Designing an antibody against ribosomal protein uL23

This site on uL23, a protein of the bacterial large ribosomal subunit, poses a mixed chemical problem. Aromatic and aliphatic side chains lie beside an acidic helix and a basic loop, so an antibody Fv must cover nonpolar surface while accommodating charges of both signs. All structures and outcomes here are model-based predictions, untested by experiment.

Target sequence: MKFAEDIIFAPVVSEKTYDLIETSNTYTFMVDPRANKTEIRLAVAGIFDVTVLNVNTANRKGKVKRTGNVVAKRKSSKRAYVTLAAGDSIDIFGV

Starting design: VH: EVTLKESGPALVKPTQTLTLTCTFSGFSLTKMFIQVGWIRQPPGKALEWLANIDWDGDKYYNPSLKNRLTISKDTSKNQVVLTMTNMDPVDTATYYCARIVWLTIDVWGQGTMVTVSS VL: DIQMTQSPSSLSASVGDRVTITCLASEDIRGVLAWYQQKPGKAPKLLIYAARRLHSGVPSRFSGSGSGTDYTLTISSLQPEDFATYYCQQADDYPWTFGGGTKVEIK

Structure prediction before any mutation:
């Protein structure tokens, strides 16, 4: 079983993802593409000490990057949309 | 309280290598989604992003500086170090280190002025 | 690289005025935009993140708006302490880039 820090790679931040926090208590992460919804739920719950109601995922292909005459494909990633229980939140700025 | 403080030489000669140290307190760079970055500002001019290093050790550099930059961290000392090679008078600026949380620069150090001249 | 074009470069206004500063990105930055205030001799201070979200401790007279490529910082009733230079900054793609700044002077 993977450690939680090996599953959750980075937050996905944008106007849309911040709107999801406000409207649906839903946080968006880049995660290990091999992780399943159960692993993601347990990882988020453990890292942030929150109750997770639901996880939805979407796969994201890595960008193709050309360097001179060599094409290097960046690693693939998966997005996770993680909905927290009412009254739970992640304190982004660490107050 | 979150604080960051830059240290390094105030005067550097052209062609020399600048080494700046950011010493921070009130947070750990091992906490997920925390980064420390460097931004500079020439006197009377706009801000320019230089580099970030994240909690996972990944590094992000401004390509306009043509691989002159190296960033590293020592999480046991709460320090981040920026090295910039081949300094030129146009690199004269105030250099800031800053905390980045969820890709947002939320706390800045006071900055350190670096002058590049003979 | 995403270019951030900020206007005006400077302005003068009276206490109580509504002040509007604009920031244009050379491509869609999906609202991943912050506004900073910098007073003379001081480090920048975060005002707004994610285009419209007010950072903790920032007075409610500051607001941000916009989407896509067009963003605006508004000060609804300018105060004497708002004399500063304001910068926008995108974090949608590397390298992170700042606008050229808007110097706000109080008449």
């Amino acid at each position: 079983m993977k450690f939680a820090e090996d599953i959750i790679f980075a937050p996905v931040v944008s106007e849309k993802t911040y709107d999801l926090i406000e409207t649906s208590n839903t946080y968006t992460f880049m995660v290990d593409p091999r992780a399943n919804k159960t692993e993601i739920r347990l990882a988020v719950a453990g890292i942030f000490d929150v109750t997770v109601l639901n996880v939805n995922t979407a796969n994201r292909k890595g960008k193709v990057k050309r360097t001179g005459n060599v094409v290097a494909k960046r690693k693939s990633s998966k997005r996770a949309y993680v909905t927290l229980a009412a009254g739970d939140s992640i304190d982004i700025f660490g107050v | 309280e979150v604080t960051l403080k830059e240290s390094g030489p105030a005067l550097v000669k052209p062609t020399q290598t600048l080494t700046l140290t950011c010493t921070f307190s009130g947070f750990s760079l091992t906490k997920m989604f925390i980064q420390v970055g460097w931004i500079r500002q020439p006197p009377g001019k706009a801000l320019e992003w230089l580099a970030n290093i994240d909690w996972d050790g990944d590094k992000y550099y401004n390509p306009s500086l043509k691989n002159r930059l190296t960033i590293s961290k020592d999480t046991s000392k709460n320090q981040v170090v920026l090295t910039m090679t081949n300094m030129d008078p146009v690199d004269t600026a105030t250099y800031y280190c800053a905390r980045i949380v969820w890709l947002t620069i939320d706390v800045w150090g006071q900055g350190t002025m670096v002058t590049v001249s003979s | 690289d995403i270019q951030m074009t900020q206007s005006p470069s400077s302005l003068s206004a009276s206490v109580g005025d509504r002040v509007t500063i604009t920031c244009l990105a050379s491509e869609d930055i999906r609202g991943v935009l912050a506004w900073y205030q910098q007073k003379p001799g001081k480090a920048p201070k975060l005002l707004i993140y994610a285009a419209r979200r007010l950072h903790s401790g920032v007075p409610s007279r500051f607001s941000g708006s916009g989407s896509g490529t067009d963003y605006t910082l508004t000060i609804s009733s300018l105060q004497p302490e708002d004399f500063a230079t304001y910068y926008c900054q995108q974090a949608d793609d590397y390298p992170w880039t700042f606008g050229g700044g808007t110097k706000v002077e109080i008449k």

Numbering is sequential along each chain and follows no antibody scheme. Each step mutates the best design so far, called the reference.

With light-chain Val32Ile and Arg53Tyr, the modelled complex seems far more loosely bound. In the reference, Val32 rests on target Val13 and Ser14, while Arg53 contacts target Tyr18, hydrogen-bonds to its backbone and forms salt bridges with Asp19 and Glu22. The mutant cannot be placed reliably, and neither mutation can be blamed alone.

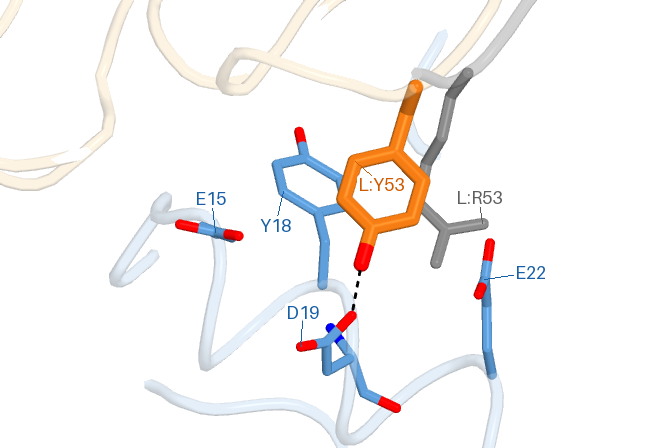
Light-chain Arg53Tyr, with the old side chain gray, the new one orange, and target Tyr18, Asp19 and Glu22 blue. Throughout, dashed lines are the polar contacts of just the one model drawn; the text counts only contacts that most of the models share.

Next come heavy-chain Trp102Leu and light-chain Tyr49Phe. The predicted verdict is a large loss. Trp102, in CDR-H3, spans target Pro11, Val13, Tyr27, Phe29, Ile90 and Ile92, and framework Tyr49 meets target Tyr18 and Phe93. No dependable structure emerges, but leucine plausibly covers too little of this broad hydrophobic patch.

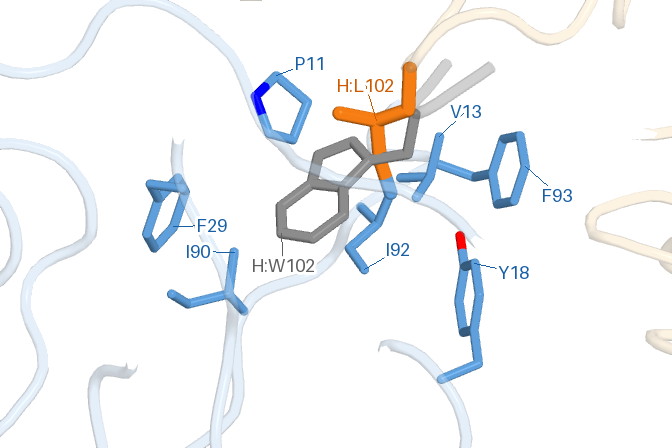
Heavy-chain Trp102Leu near target Pro11, Phe29 and Ile92.

When it comes to heavy-chain Phe33Trp with light-chain Arg53Lys, predicted binding gets much worse. Phe33, in CDR-H1, sits among target Ile8, Ala10, Pro11, Phe29 and Phe48. Tryptophan adds bulk there, while lysine keeps the charge facing the acidic helix. The new arrangement is too uncertain to interpret.

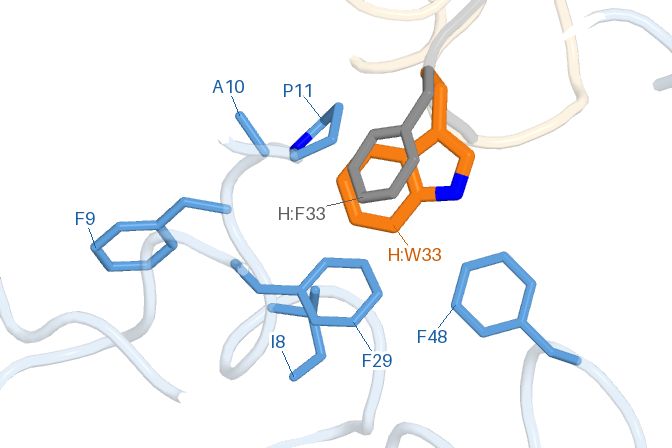
Heavy-chain Phe33Trp near target Ile8, Phe29 and Phe48.

Per the model, light-chain Arg53Leu with His55Tyr probably leaves recognition intact, and the reference stays. Leu53 still touches target Tyr18, and Tyr55, like histidine, meets target Phe93. The binder shifts, losing the polar bonds of Arg53 and the salt bridge from light-chain Arg52 to target Glu15. Those bonds may be dispensable, or the tyrosine may compensate.

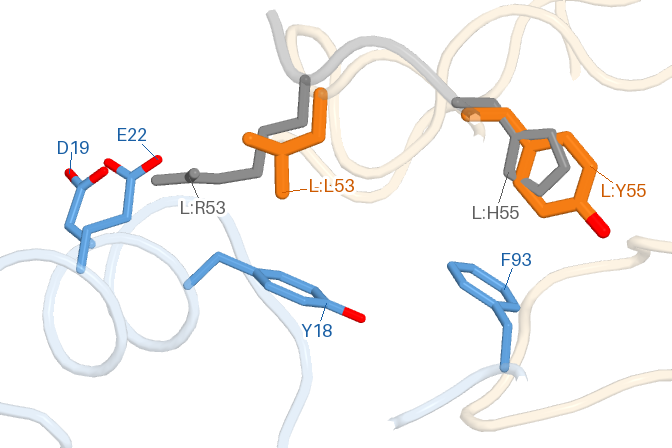
Light-chain Arg53Leu and His55Tyr near target Tyr18 and Phe93.

Under heavy-chain Val101Ala, predicted affinity moves upward, and this design becomes the reference. Valine in CDR-H3 touches target Ile92 and Phe93, whereas alanine keeps only Phe93. A lost contact does not explain a gain, though the smaller side chain may let the loop settle more comfortably.

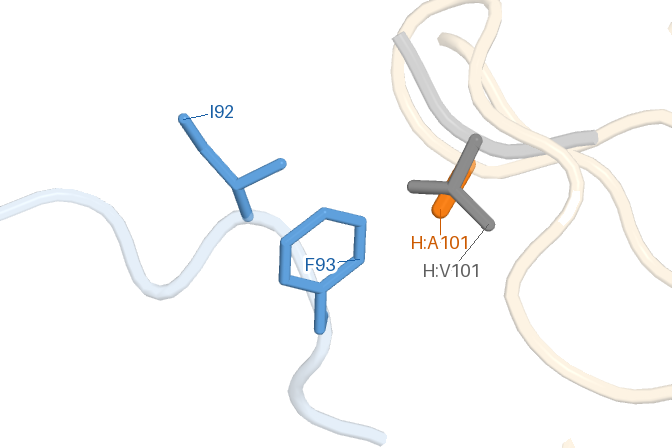
Heavy-chain Val101Ala near target Ile92 and Phe93.

Relative to the new reference, heavy-chain Phe33Trp alone probably binds far worse. Tryptophan keeps all the partners of phenylalanine and adds target Phe9, including a hydrogen bond to its backbone. The contacts do not account for the loss; perhaps the larger ring strains a snug fit.

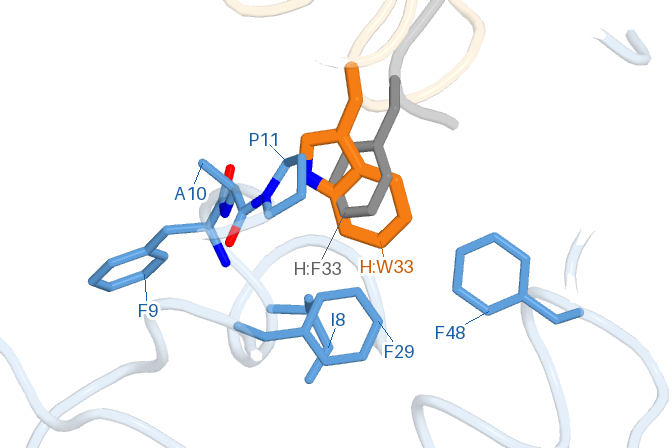
Heavy-chain Phe33Trp near target Phe9, Pro11 and Phe48.

With heavy-chain Trp102Met, the modelled complex seems much more loosely bound. Methionine reaches target Phe93 but gives up Tyr27, Phe29, Phe48 and Ile90. The binder shifts, and heavy-chain Arg99, Ala101 and Thr104 all lose their hold on target Phe93. The broad, rigid indole appears to position the whole loop.

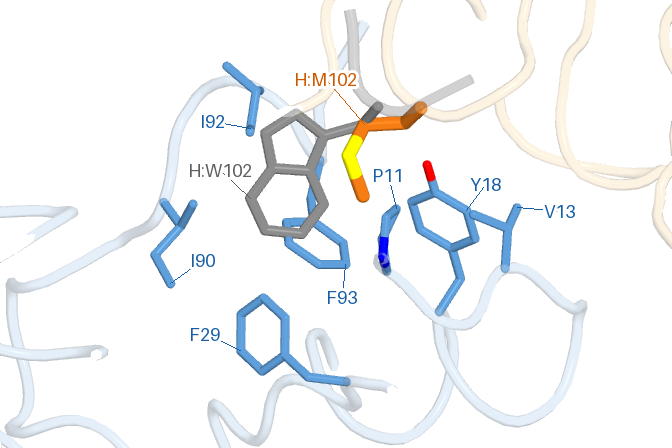
Heavy-chain Trp102Met near target Phe29, Ile90 and Phe93.

For heavy-chain Thr104Gly with light-chain Tyr49Phe, the computed verdict is a large loss. Both original residues lie against target Phe93, and the mutant has no trustworthy placement. Glycine may loosen CDR-H3, or the tyrosine hydroxyl may matter, since both steps that remove it fare badly.

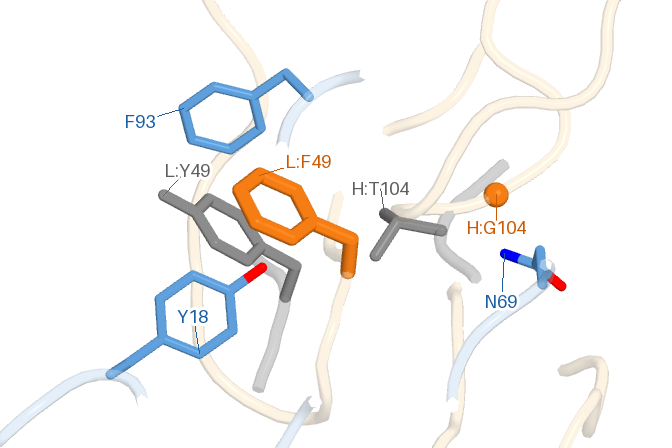
Heavy-chain Thr104Gly and light-chain Tyr49Phe near target Tyr18 and Phe93.

As for heavy-chain Phe33Tyr, predicted binding gets worse. The ring keeps target Pro11 and Phe48 and gains Ile92, but leaves Ile8, Ala10 and Phe29. Heavy-chain Met32 takes over some of that surface, abandoning target Glu5 and Ile47. Since tryptophan also loses, this nonpolar site seems to resist extra bulk or polarity.

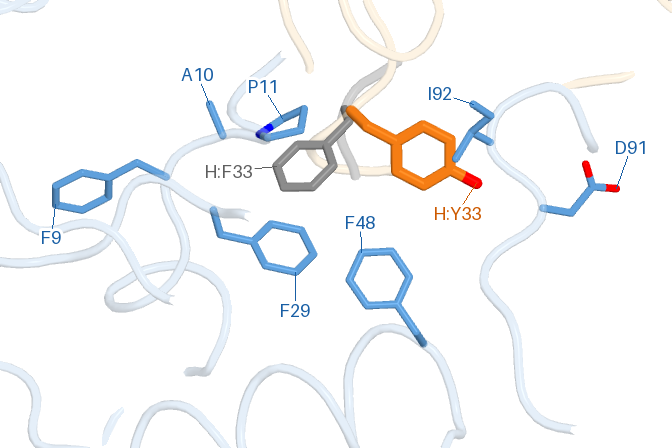
Heavy-chain Phe33Tyr near target Pro11, Phe48 and Ile92.

According to the model, light-chain Asp92Tyr probably impairs recognition. This CDR-L3 position trades a salt bridge with target Lys63 for packing and a hydrogen bond with Arg66. Light-chain Asp93 also loses its bridge to target Lys65, suggesting that the basic loop prefers a negatively charged partner.

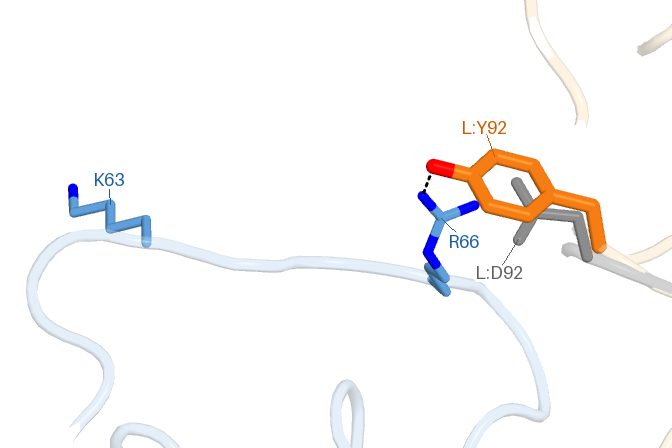
Light-chain Asp92Tyr near target Lys63 and Arg66.

Under heavy-chain Leu103Thr and light-chain Arg53Asn, expected affinity moves sharply downward. Threonine keeps target Val13 but loses Pro11. Asparagine touches target Tyr18 without the polar bonds of arginine, and the bridge from light-chain Asp93 to target Lys65 disappears. An earlier step tolerates losing the arginine's bonds, which casts suspicion on threonine without isolating it.

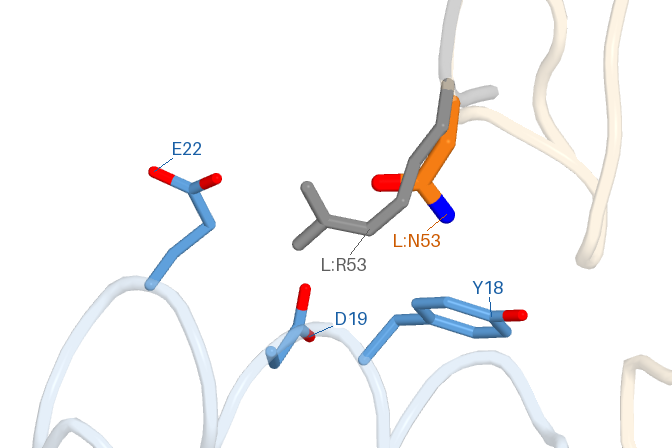
Light-chain Arg53Asn near target Tyr18, Asp19 and Glu22.

Compared with the reference, heavy-chain Leu103Tyr is predicted to bind better, and it is carried forward. Tyrosine retains target Pro11 and Val13 and extends to Asn69. Heavy-chain Trp55 now meets target Ala10, and light-chain Asp92 switches from target Lys63 to Lys65, replacing the bridge made by light-chain Asp93. The ring plausibly fills space that leucine leaves open.

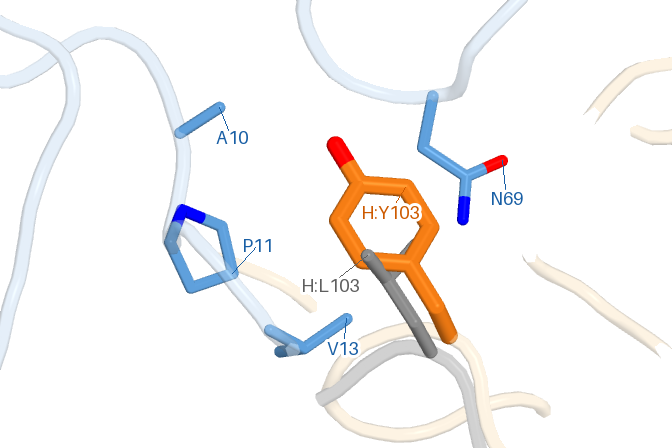
Heavy-chain Leu103Tyr near target Pro11, Val13 and Asn69.

With light-chain Arg30Tyr, the modelled complex seems about as tightly bound, so the reference stands. The mutation removes a positive charge near target Arg79 and preserves a hydrogen bond between the CDR-L1 backbone and that of target Glu15. Light-chain Asp92 loses its packing against target Lys65. Any relief of repulsion brings no net benefit.

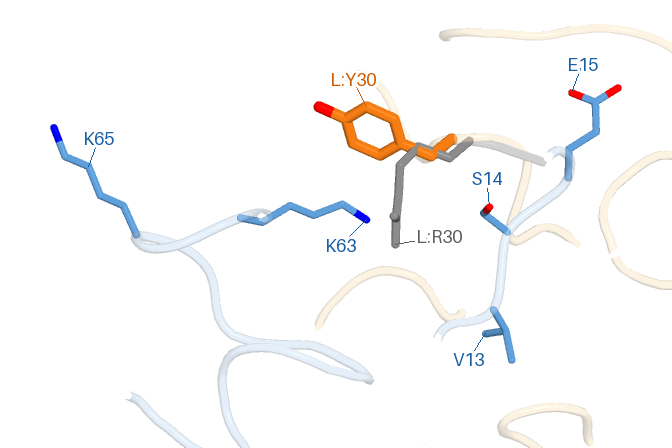
Light-chain Arg30Tyr near target Ser14 and Glu15.

For light-chain Arg30Thr, the predicted verdict is neutral, and arginine stays. The bond to target Glu15 survives again, while light-chain Asp92 exchanges packing against target Lys65 for a backbone hydrogen bond. Very different side chains serve equally at position 30, probably because its main chain does the work.

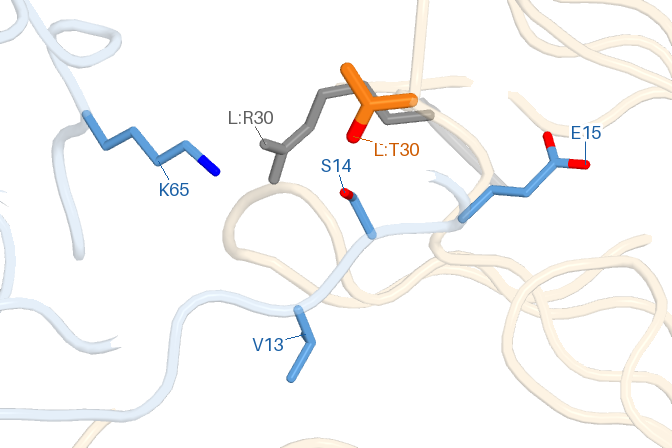
Light-chain Arg30Thr near target Glu15 and Lys65.

When it comes to heavy-chain Asp56Tyr with Asp58Asn, predicted binding gets better, giving a new reference. Both CDR-H2 aspartates give up salt bridges with target Lys73. Tyr56 instead lies against target Glu5 and Phe9 and hydrogen-bonds to the Ile8 backbone, while Asn58 only grazes target Val70. Heavy-chain Trp55 gains a bond to the backbone of target Phe9, and heavy-chain Met32 leaves target Glu5 and takes over target Phe48 from heavy-chain Trp102. Aromatic packing and backbone bonds may outweigh the salt bridges, but the credit belongs to the pair.

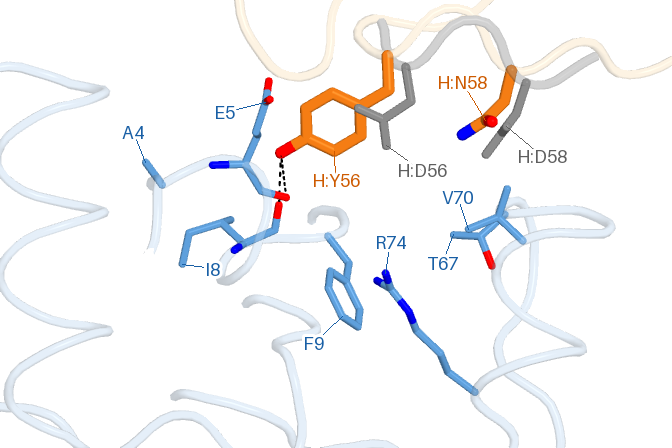
Heavy-chain Asp56Tyr and Asp58Asn near target Glu5, Ile8, Phe9 and Val70.

Per the model, heavy-chain Lys31Glu probably leaves recognition intact, and it is not kept. Lysine touches target Val95 and bonds to the backbones of Gly94 and Val95. Glutamate finds no lasting partner, and heavy-chain Arg99 loses its bond to target Gly94. Chain ends are often mobile, so these bonds may be worth little.

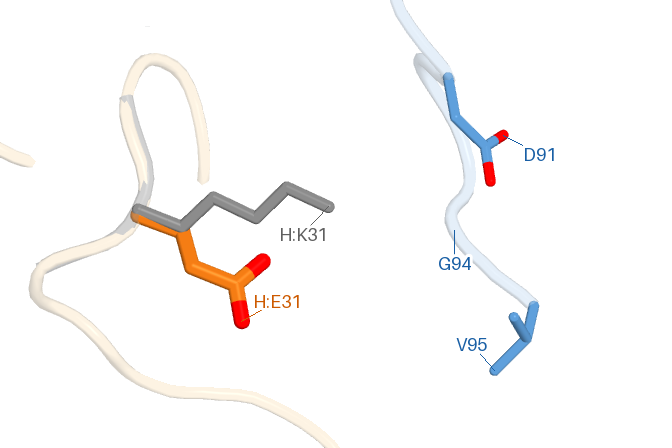
Heavy-chain Lys31Glu near target Gly94 and Val95.

Under heavy-chain Arg99Leu and Thr104Phe, computed affinity moves downward. Leucine loses the arginine's hydrogen bonds to the backbones of target Phe93 and Gly94, while phenylalanine keeps target Phe93 and adds Val13. Among other changes, heavy-chain Tyr103 gains a bond to the backbone of target Pro11, and heavy-chain Met32 leaves target Ile8. Either lost anchoring or crowding could be responsible.

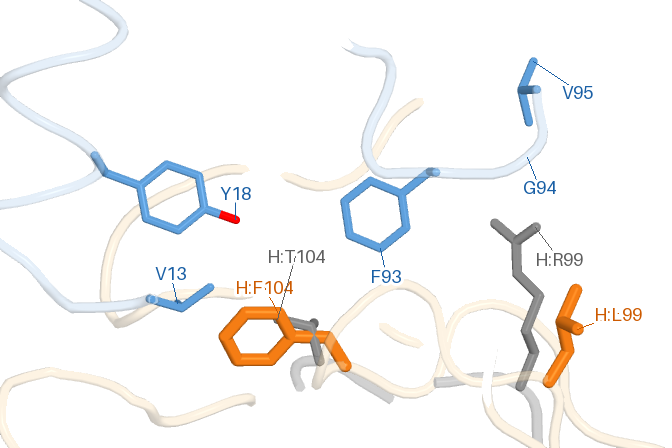
Heavy-chain Arg99Leu and Thr104Phe near target Val13, Phe93 and Gly94.

Relative to the reference, heavy-chain Asn58Gln is expected to bind about the same, and asparagine stays. The faint contact with target Val70 vanishes, and light-chain Arg30 gains a bond to the backbone of target Val13. Either amide seems peripheral to the interface.

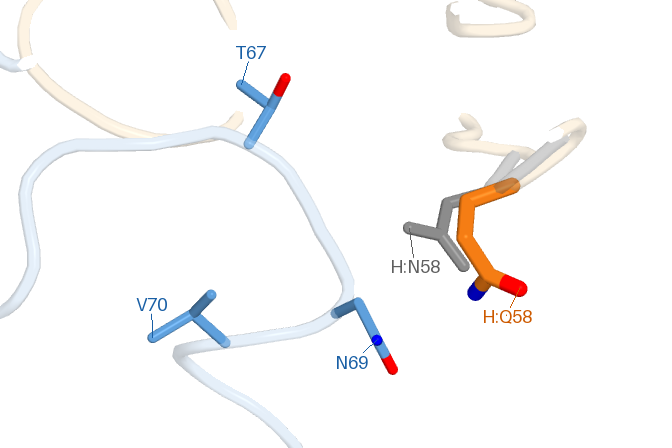
Heavy-chain Asn58Gln near target Thr67, Asn69 and Val70.

The best design overall carries heavy-chain Asp56Tyr, Asp58Asn, Val101Ala and Leu103Tyr. It is predicted to bind far better than the starting design, with a confidently modelled interface.

Final design: VH: EVTLKESGPALVKPTQTLTLTCTFSGFSLTKMFIQVGWIRQPPGKALEWLANIDWYGNKYYNPSLKNRLTISKDTSKNQVVLTMTNMDPVDTATYYCARIAWYTIDVWGQGTMVTVSS VL: DIQMTQSPSSLSASVGDRVTITCLASEDIRGVLAWYQQKPGKAPKLLIYAARRLHSGVPSRFSGSGSGTDYTLTISSLQPEDFATYYCQQADDYPWTFGGGTKVEIK

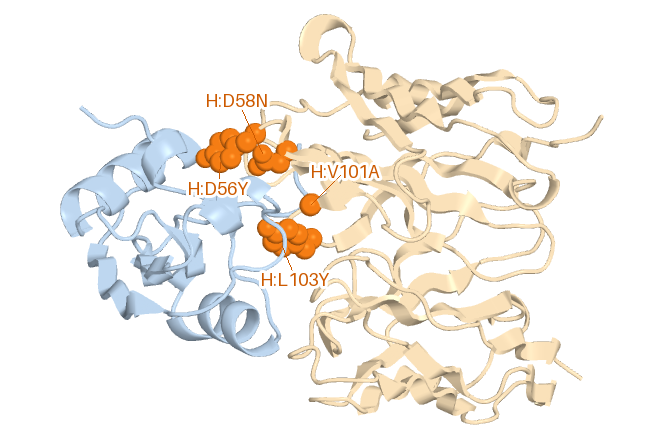
The whole final complex, with the target pale blue, the binder pale orange and the mutated side chains as orange spheres.

Against this target, the predictions favor a closely fitted aromatic core on the heavy chain: phenylalanine at 33, tryptophan at 102 and tyrosine at 103, all gathered around target Pro11. They also favor a small alanine at heavy-chain 101, and Tyr56, introduced together with Asn58, beside target Ile8 and Phe9. On the light chain, they prefer aspartate to tyrosine at 92, facing the basic loop.

The changes to avoid are enlarging heavy-chain Phe33 and shrinking heavy-chain Trp102. Heavy-chain Arg99 and Thr104 and light-chain Tyr49, which surround target Phe93, are safest retained, as are light-chain Val32 and Arg53, although the evidence comes only from paired mutations and is mixed for Arg53. Light-chain 30 and heavy-chain 31 and 58 tolerate the substitutions tried. Throughout, the fit of a side chain appears to matter more to predicted binding than how many partners it touches.